The target was a bacterial PCRF domain-containing protein, possibly a single domain of a longer chain. The site was a largely helical surface, rich in acidic side chains, with a hydrophobic patch beside a short loop.

Target sequence: RYDELNELLSDPDVVSDPKRLRALSKEQSGITAPVETYREYKNVNEQINETKDLLGEKLDDEMREMAKEVFAELQKEKADLEERLKLLL

Starting sequence of the 82-residue minibinder: SAEELIAFVREEGDALIGRIREVAERANDEEIRRLLSILENKMASQVEALERAEEEEVPGLRNRFLRARRVLQRVVDGLAAR

Backbone model:
Amino acid sequence: RYDELNELLSDPDVVSDPKRLRALSKEQSGITAPVETYREYKNVNEQINETKDLLGEKLDDEMREMAKEVFAELQKEKADLEERLKLLL
Amino acid sequence: SAEELIAFVREEGDALIGRIREVAERANDEEIRRLLSILENKMASQVEALERAEEEEVPGLRNRFLRARRVLQRVVDGLAAR
Repeated sequence: RYDELNELLSDPDVVSDPKRLRALSKEQSGITAPVETYREYKNVNEQINETKDLLGEKLDDEMREMAKEVFAELQKEKADLEERLKLLL
Repeated sequence: SAEELIAFVREEGDALIGRIREVAERANDEEIRRLLSILENKMASQVEALERAEEEEVPGLRNRFLRARRVLQRVVDGLAAR
């Protein structure tokens, strides 16, 4: 349905009809936000894993502190996305 | 406007990505390059998310972008000084 909605929202006959355009745009919003948020959540989890792997290496103290700072930011973003997914789903 | 916010995020995100690539080109250390790659991918993902966001989502995504950018900019500067 997502791909179908994107095609319909590009249709000249649809974009010229305010009621149809509004209805289709509203349906698309309800689908797009969960899909994009979930993709971002998957990306953040991958980045957390990559940073965790780096922290498993032998690093000097300065490098380890910078990697920890990145890891902490990614964890905050993960938590934010989890809250947003609860609201969207 | 959402268009102005998206343009701002694209400009700021692309600038940081460019700096990350410059620092990575000069890096002597594989661990530095690995961390820079994580930062680049993270910033690129946030730019993409904001470009596709609905108007109601933009303020929240903008705030997450600015927080992440601040952290990543600081880390990039630290890596560049090495």

All structures and outcomes here came from computational prediction, and none was measured in an experiment.

The binder's second and third helices lay across the site, setting nonpolar side chains against target L54, M63, M66 and V70 and basic ones against acids such as target E69, E73 and E77. Each variant was built on the best design so far, the incumbent, and compared with it. Changes always refer to binder residues.

The first variant combined S45M in helix 2 with E54S in a loop. Binder S45 had only grazed target N43 and Q47, and binder E54 had grazed target S29. The pair was predicted to be neutral, and the starting design stayed. M45 lay against target E40 and N43, while S54 found no lasting partner. Packing on such polar residues may have been worth little, though the two changes could not be separated.

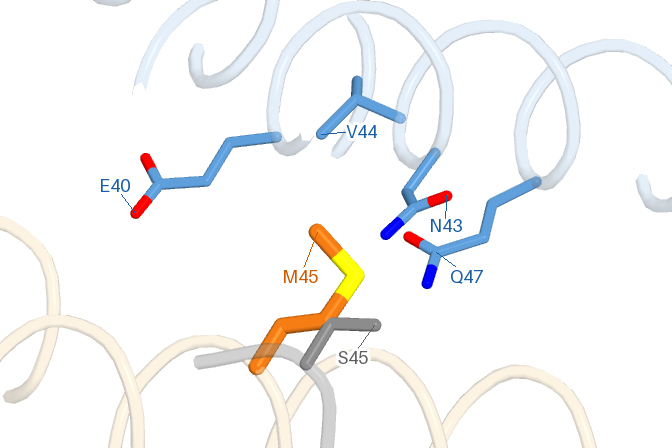
S45M near target E40, N43, V44 and Q47, with the old side chain in gray, the new one in orange and target residues in blue. Only one of the repeated predictions is pictured each time, with dashes for its possible hydrogen bonds; the text follows the consensus of the predictions, so the two can differ.

N41R and L50A came together, both in helix 2. Binder N41 had brushed target Q47, and binder L50 had no stable contact with the target. Computed binding went up, and both changes entered the incumbent. R41 formed a salt bridge with target E50, while A50 stayed out of the interface. Elsewhere, binder Q46 lost its hydrogen bond to target E77, and binder E57 its salt bridge to target R84. An arginine long enough to reach a carboxylate was the likelier source of the gain, but neither change was tested alone.

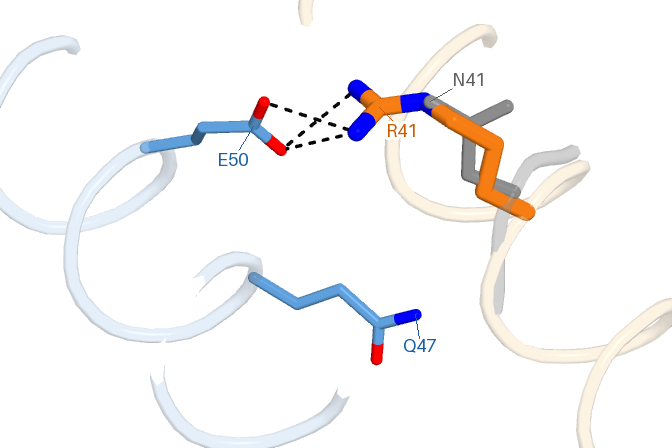
N41R with target Q47 and E50.

L79H changed a leucine near the end of helix 3 that had rested on target M63 and M66. Predicted affinity fell sharply, and the variant was dropped. The histidine hardly reached M66 and no longer packed on M63. Other contacts shifted too, with binder V75 coming off target V70. A flat, polar ring was probably a poor substitute for an aliphatic side chain against methionines.

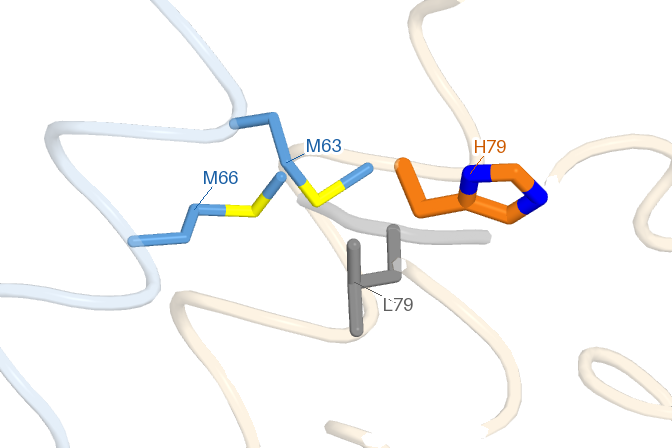
L79H with target M63 and M66.

R52E reversed a charge in helix 2, where the arginine had packed and paired with target E36 while sitting near the like charge of target R39. Computed binding was about the same, so the arginine stayed. E52 still lay against E36, now a like charge, and formed a salt bridge with R39. With a neighbor of each sign, either residue apparently met both attraction and repulsion.

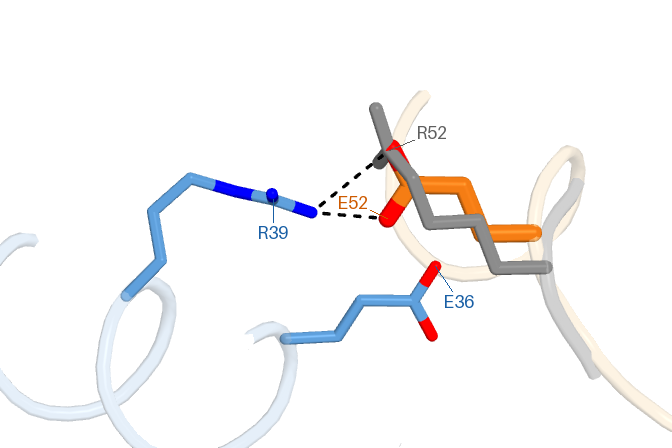
R52E with target E36 and R39.

R74H replaced a helix 3 arginine that had formed a salt bridge with target E69. The change was predicted to be neutral and was not kept. The shorter, mostly uncharged histidine only skimmed E69, suggesting that the bridge had contributed little, as is common for ion pairs exposed to water.

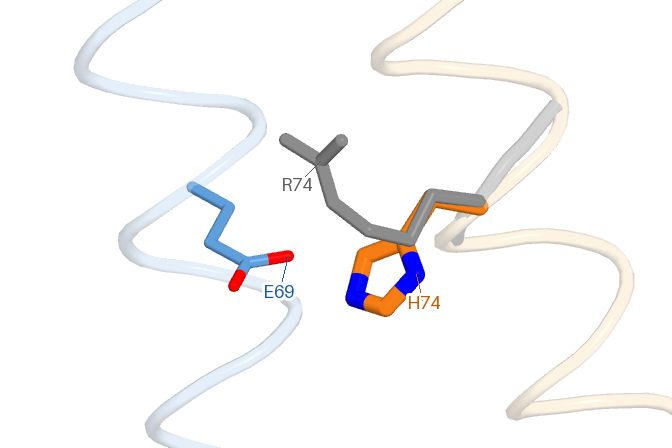
R74H with target E69.

In helix 2, E31S shortened a glutamate that had packed on target L54 and L59 but placed its charge close to target E57. Predicted affinity held steady, and the incumbent stood. Serine made only glancing contact with target L54, L59 and M63. Relief from the repulsion may have been cancelled by the loss of packing.

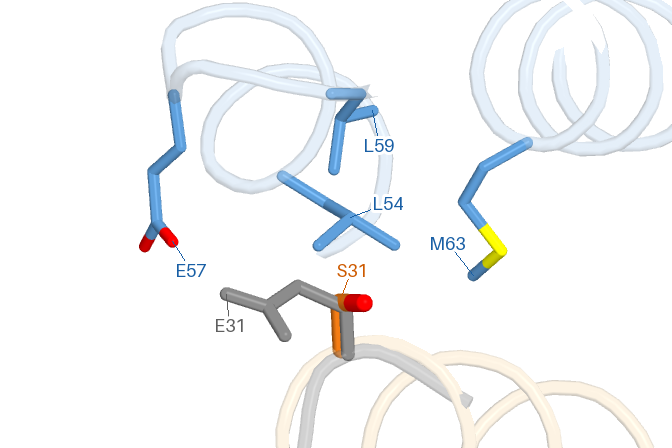
E31S with target L54, E57, L59 and M63.

L35V altered the helix 2 leucine that had nestled among target L54, M66, A67 and V70. Computed binding went down by a large margin, and the leucine was retained. Valine just brushed target L54, M63 and V70, and binder I38 slipped off target T51 while gaining target Q47. Although still hydrophobic, valine was probably too short to fill this space.

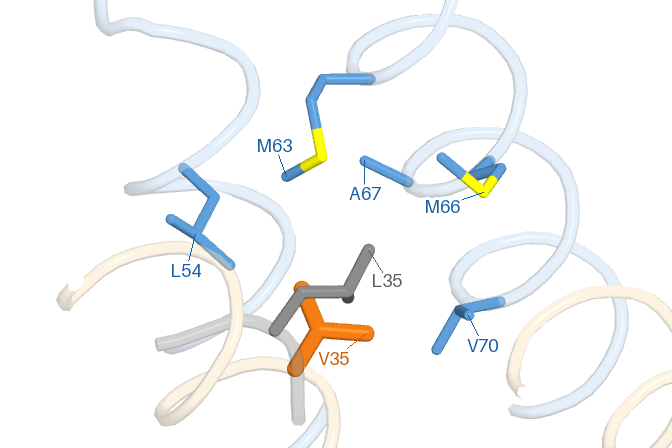
L35V with target L54, M63, M66, A67 and V70.

One turn along, L39I swapped a leucine touching target V70 for its isomer. This was predicted to be neutral and was not adopted. Isoleucine packed on V70 too, so size and hydrophobicity seemed to matter more here than the position of the branch.

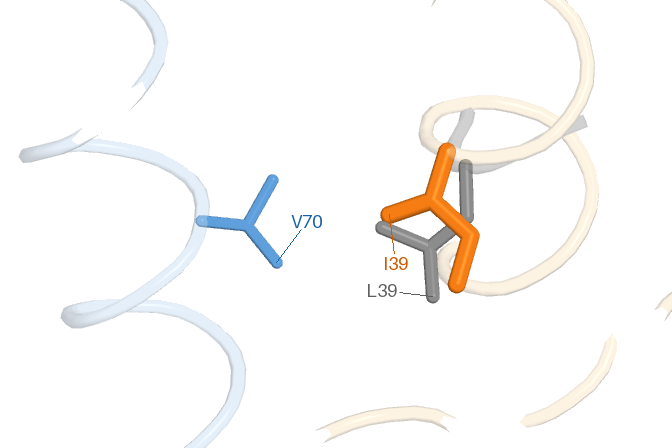
L39I with target V70.

E54R returned to the binder loop glutamate that had lightly touched target S29. Computed binding did not move appreciably, leaving the incumbent in place. The arginine lay on target A33 and formed a salt bridge with target E36. Contacts made from a loop at the rim may have been too mobile and solvated to add much.

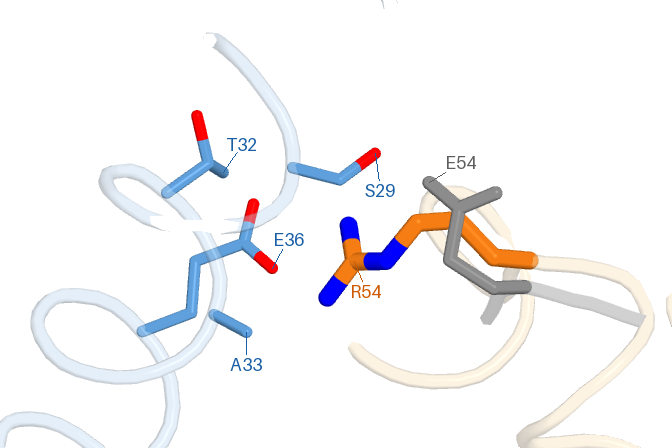
E54R with target S29, T32, A33 and E36.

V75L enlarged a helix 3 valine that had sat against target M66 and V70. The change was predicted to be strongly deleterious and was discarded. Leucine packed on target E69 instead of either former partner. Binder L35, R64 and R67 also lost their packing on target M66, D80 and E73, respectively. The larger side chain probably did not fit the valine's space and disturbed how the helices sat.

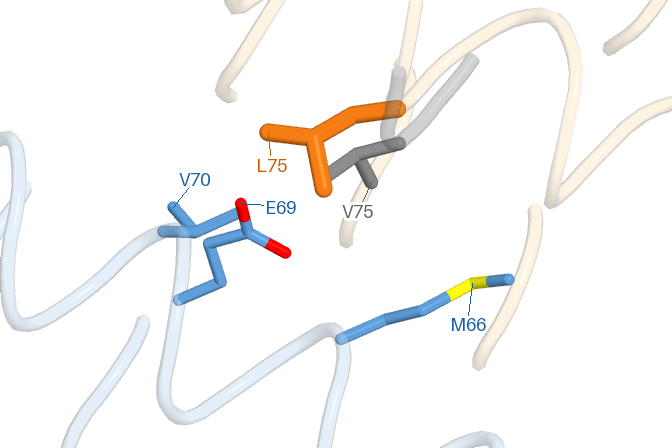
V75L with target M66, E69 and V70.

E31Q revisited the binder glutamate lying on target L54 and L59, near the negative charge of target E57. Predicted affinity rose, and this variant became the incumbent. Glutamine preserved that packing and hydrogen bonded to target E57 and the backbone of target K58, although binder L35 lost contact with target A67. Serine had also removed the charge, without benefit. The advantage therefore seemed to come from keeping glutamate's reach while replacing its carboxylate with an amide that could donate hydrogen bonds.

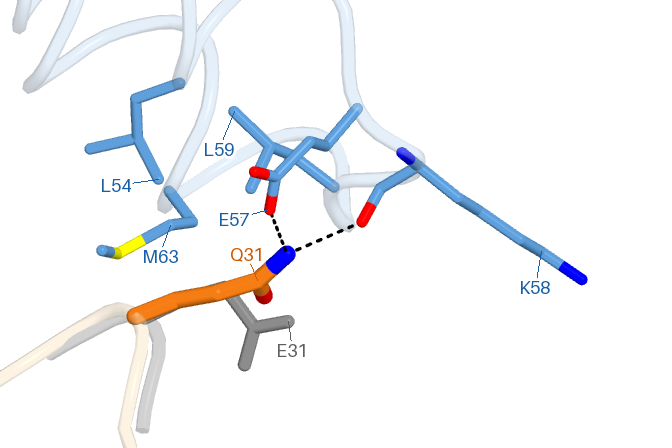
E31Q with target L54, E57, K58, L59 and M63.

S45Q lengthened the helix 2 serine that had been just within reach of target N43 and Q47. Computed binding stayed level, and serine remained. Glutamine packed on N43 and hydrogen bonded to Q47, which binder K42 now touched as well. The new bond may have done little more than replace bonds to water.

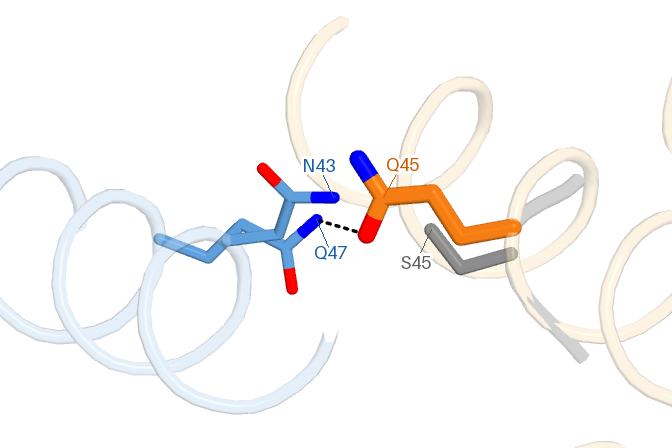
S45Q with target N43 and Q47.

K42F put an aromatic ring in place of the helix 2 lysine, which had lain against target L74 and E77 and formed a salt bridge with the latter. The variant was predicted to be neutral and was set aside. Phenylalanine packed on target E73, L74 and E77, while E77 picked up a hydrogen bond from binder Q46 and a salt bridge from binder R64. These may have compensated for the missing lysine.

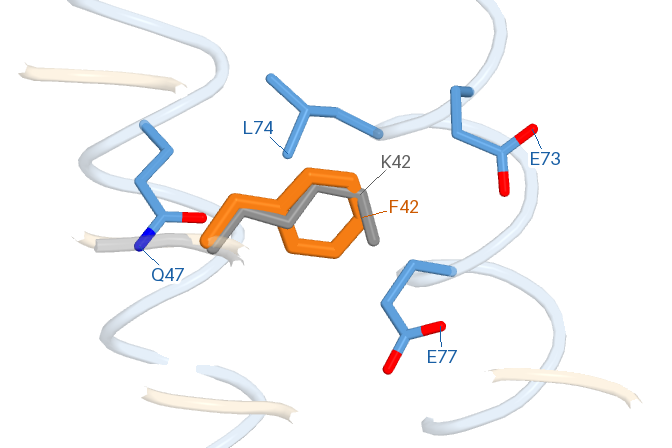
K42F with target Q47, E73, L74 and E77.

K42N exchanged the same lysine, with its contacts to target L74 and E77, for a short amide. Computed binding went up, and N42 was carried forward. Asparagine hydrogen bonded to target Q47 and E77. Binder Q46 regained its bond to E77, while binder L35 lost its packing on target M66. The Q46 bond had also appeared with phenylalanine, so the better explanation was probably asparagine's own ability to link polar groups on neighboring target helices.

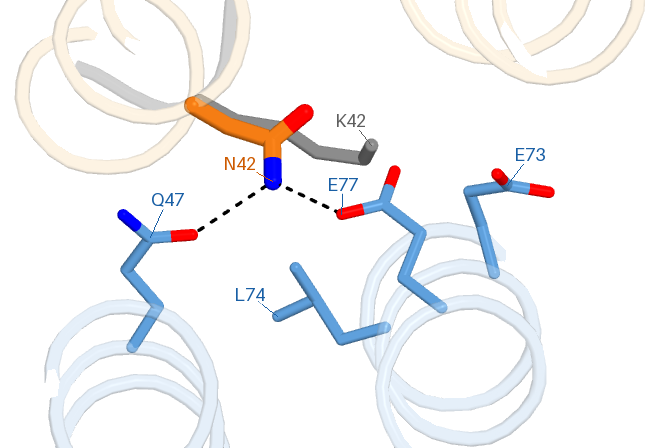
K42N with target Q47, E73, L74 and E77.

L72R introduced a charge at a helix 3 leucine that had scarcely touched target E73. Predicted affinity fell, and the incumbent was kept. The arginine formed a salt bridge with target E77, and binder L35 recovered its contact with target M66, so the contacts did not explain the loss. Possibly the leucine had supported the binder's own fold.

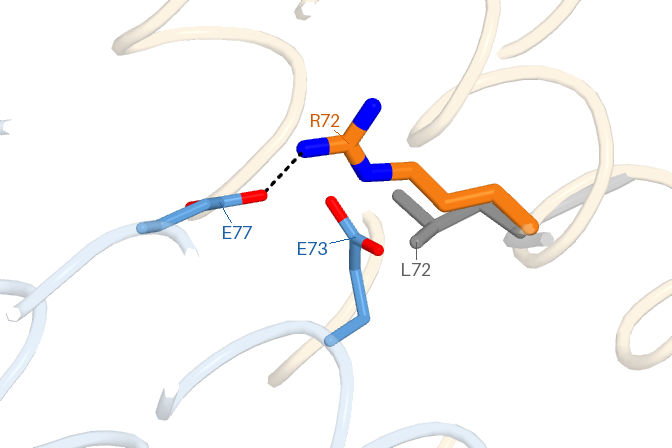
L72R with target E73 and E77.

V75H placed an imidazole ring where the binder valine had met target M66 and V70. This was predicted to be deleterious, and valine stayed. Histidine kept those partners and added packing and a hydrogen bond with target E69, but binder A68 and V71 lost their packing on target E73 and E69, respectively. As with leucine, extra bulk may have unsettled helix 3, and a polar ring would also be costly to bury.

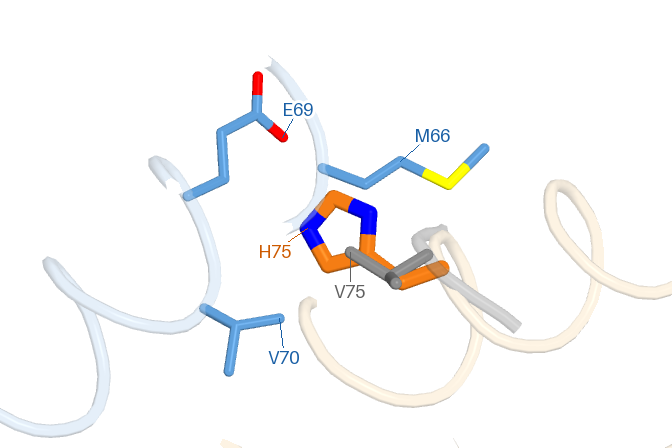
V75H with target M66, E69 and V70.

R52S in helix 2 was paired with R62M in helix 3. In this incumbent, binder R52 lay on target E36 and near target R39, while binder R62 had no steady partner on the target. Computed binding was essentially unchanged, and neither change was kept. S52 hydrogen bonded to E36, and M62 remained uninvolved. Binder N42, S45 and E57 gained contacts with target Q47, N43 and R84, respectively. The result was consistent with binder position 52 being tolerant.

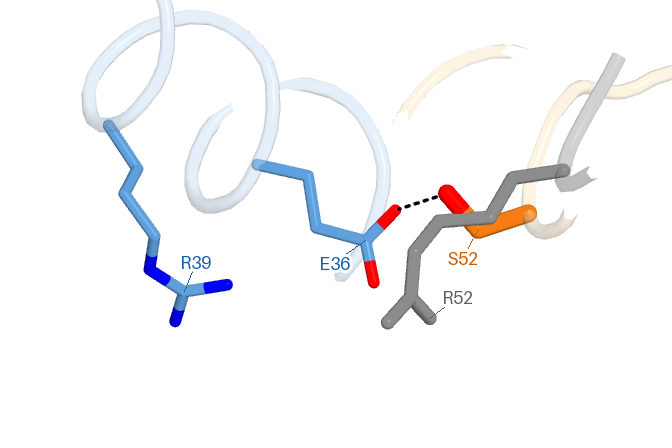
R52S with target E36 and R39.

L79M offered another side chain in place of the binder leucine covering target M63 and M66. Predicted affinity neither rose nor fell noticeably, so leucine was retained. Methionine preserved the packing on both. Taken with the histidine result, this suggested that the position needed a nonpolar side chain of about leucine's size.

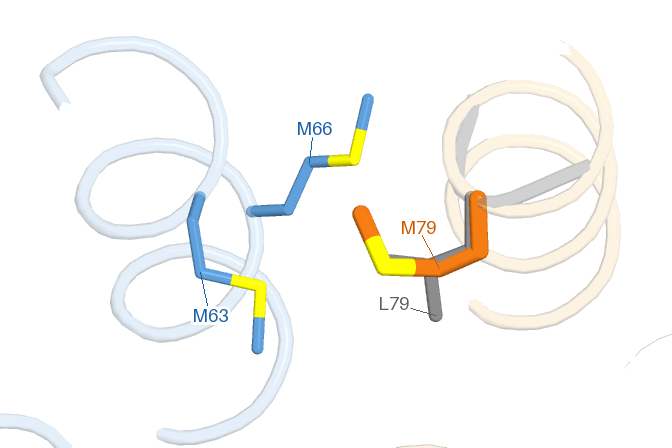
L79M with target M63 and M66.

R74Y substituted tyrosine for the binder arginine paired with target E69. The change was predicted to be neutral and was left out. Tyrosine made only faint contact with target E65 and E69, and binder L35 came away from target M63. Like histidine at this position, it pointed to a dispensable salt bridge.

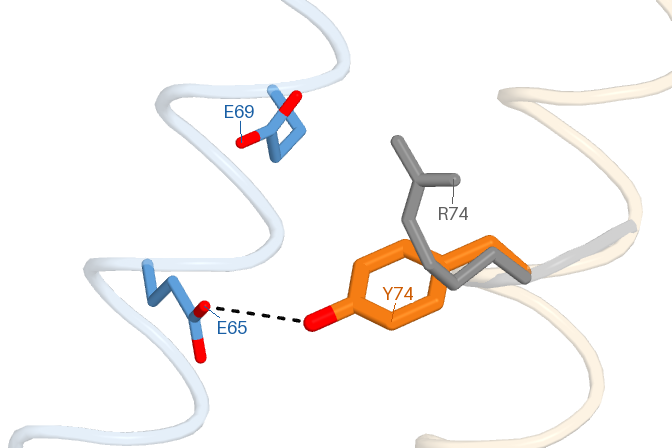
R74Y with target E65 and E69.

The best design overall carried E31Q, N41R, K42N and L50A. Its computed binding was far above that of the start, and its interface was predicted with confidence.

Final sequence: SAEELIAFVREEGDALIGRIREVAERANDEQIRRLLSILERNMASQVEAAERAEEEEVPGLRNRFLRARRVLQRVVDGLAAR

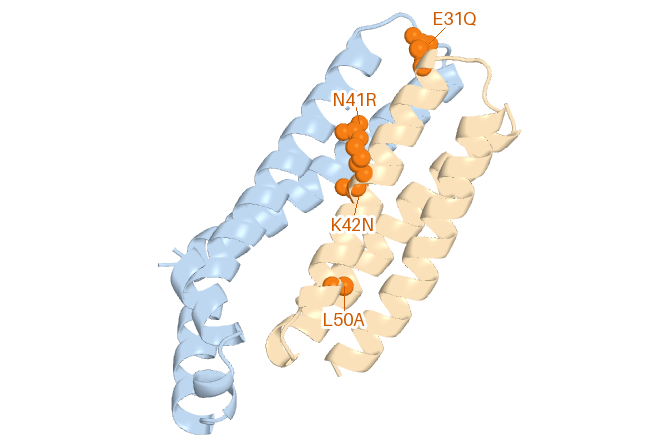
The whole final complex, with the target in pale blue, the binder in pale orange and side chains that differ from the start as orange spheres.

Above all, the predictions favored a close nonpolar fit over target L54, M63, M66 and V70. That meant leucine at binder position 35, a compact valine at 75, and leucine or methionine at 79, with either leucine or isoleucine accepted at 39. Around this patch they favored well-placed polar groups: glutamine at binder position 31 for target E57 and the K58 backbone, asparagine at 42 for target Q47 and E77, and probably arginine at 41 for target E50, although that came only alongside L50A. Binder I32, R34, I38, R67, V71 and R82 also lined the interface, but their importance was not tested.

The changes to avoid, according to the predictions, were shrinking binder L35, enlarging V75, making L79 polar and putting arginine at 72. Binder positions 45, 52, 54 and 74 tolerated the substitutions tried without any predicted benefit, so even on this acidic target an extra salt bridge or hydrogen bond was no guarantee of higher computed affinity.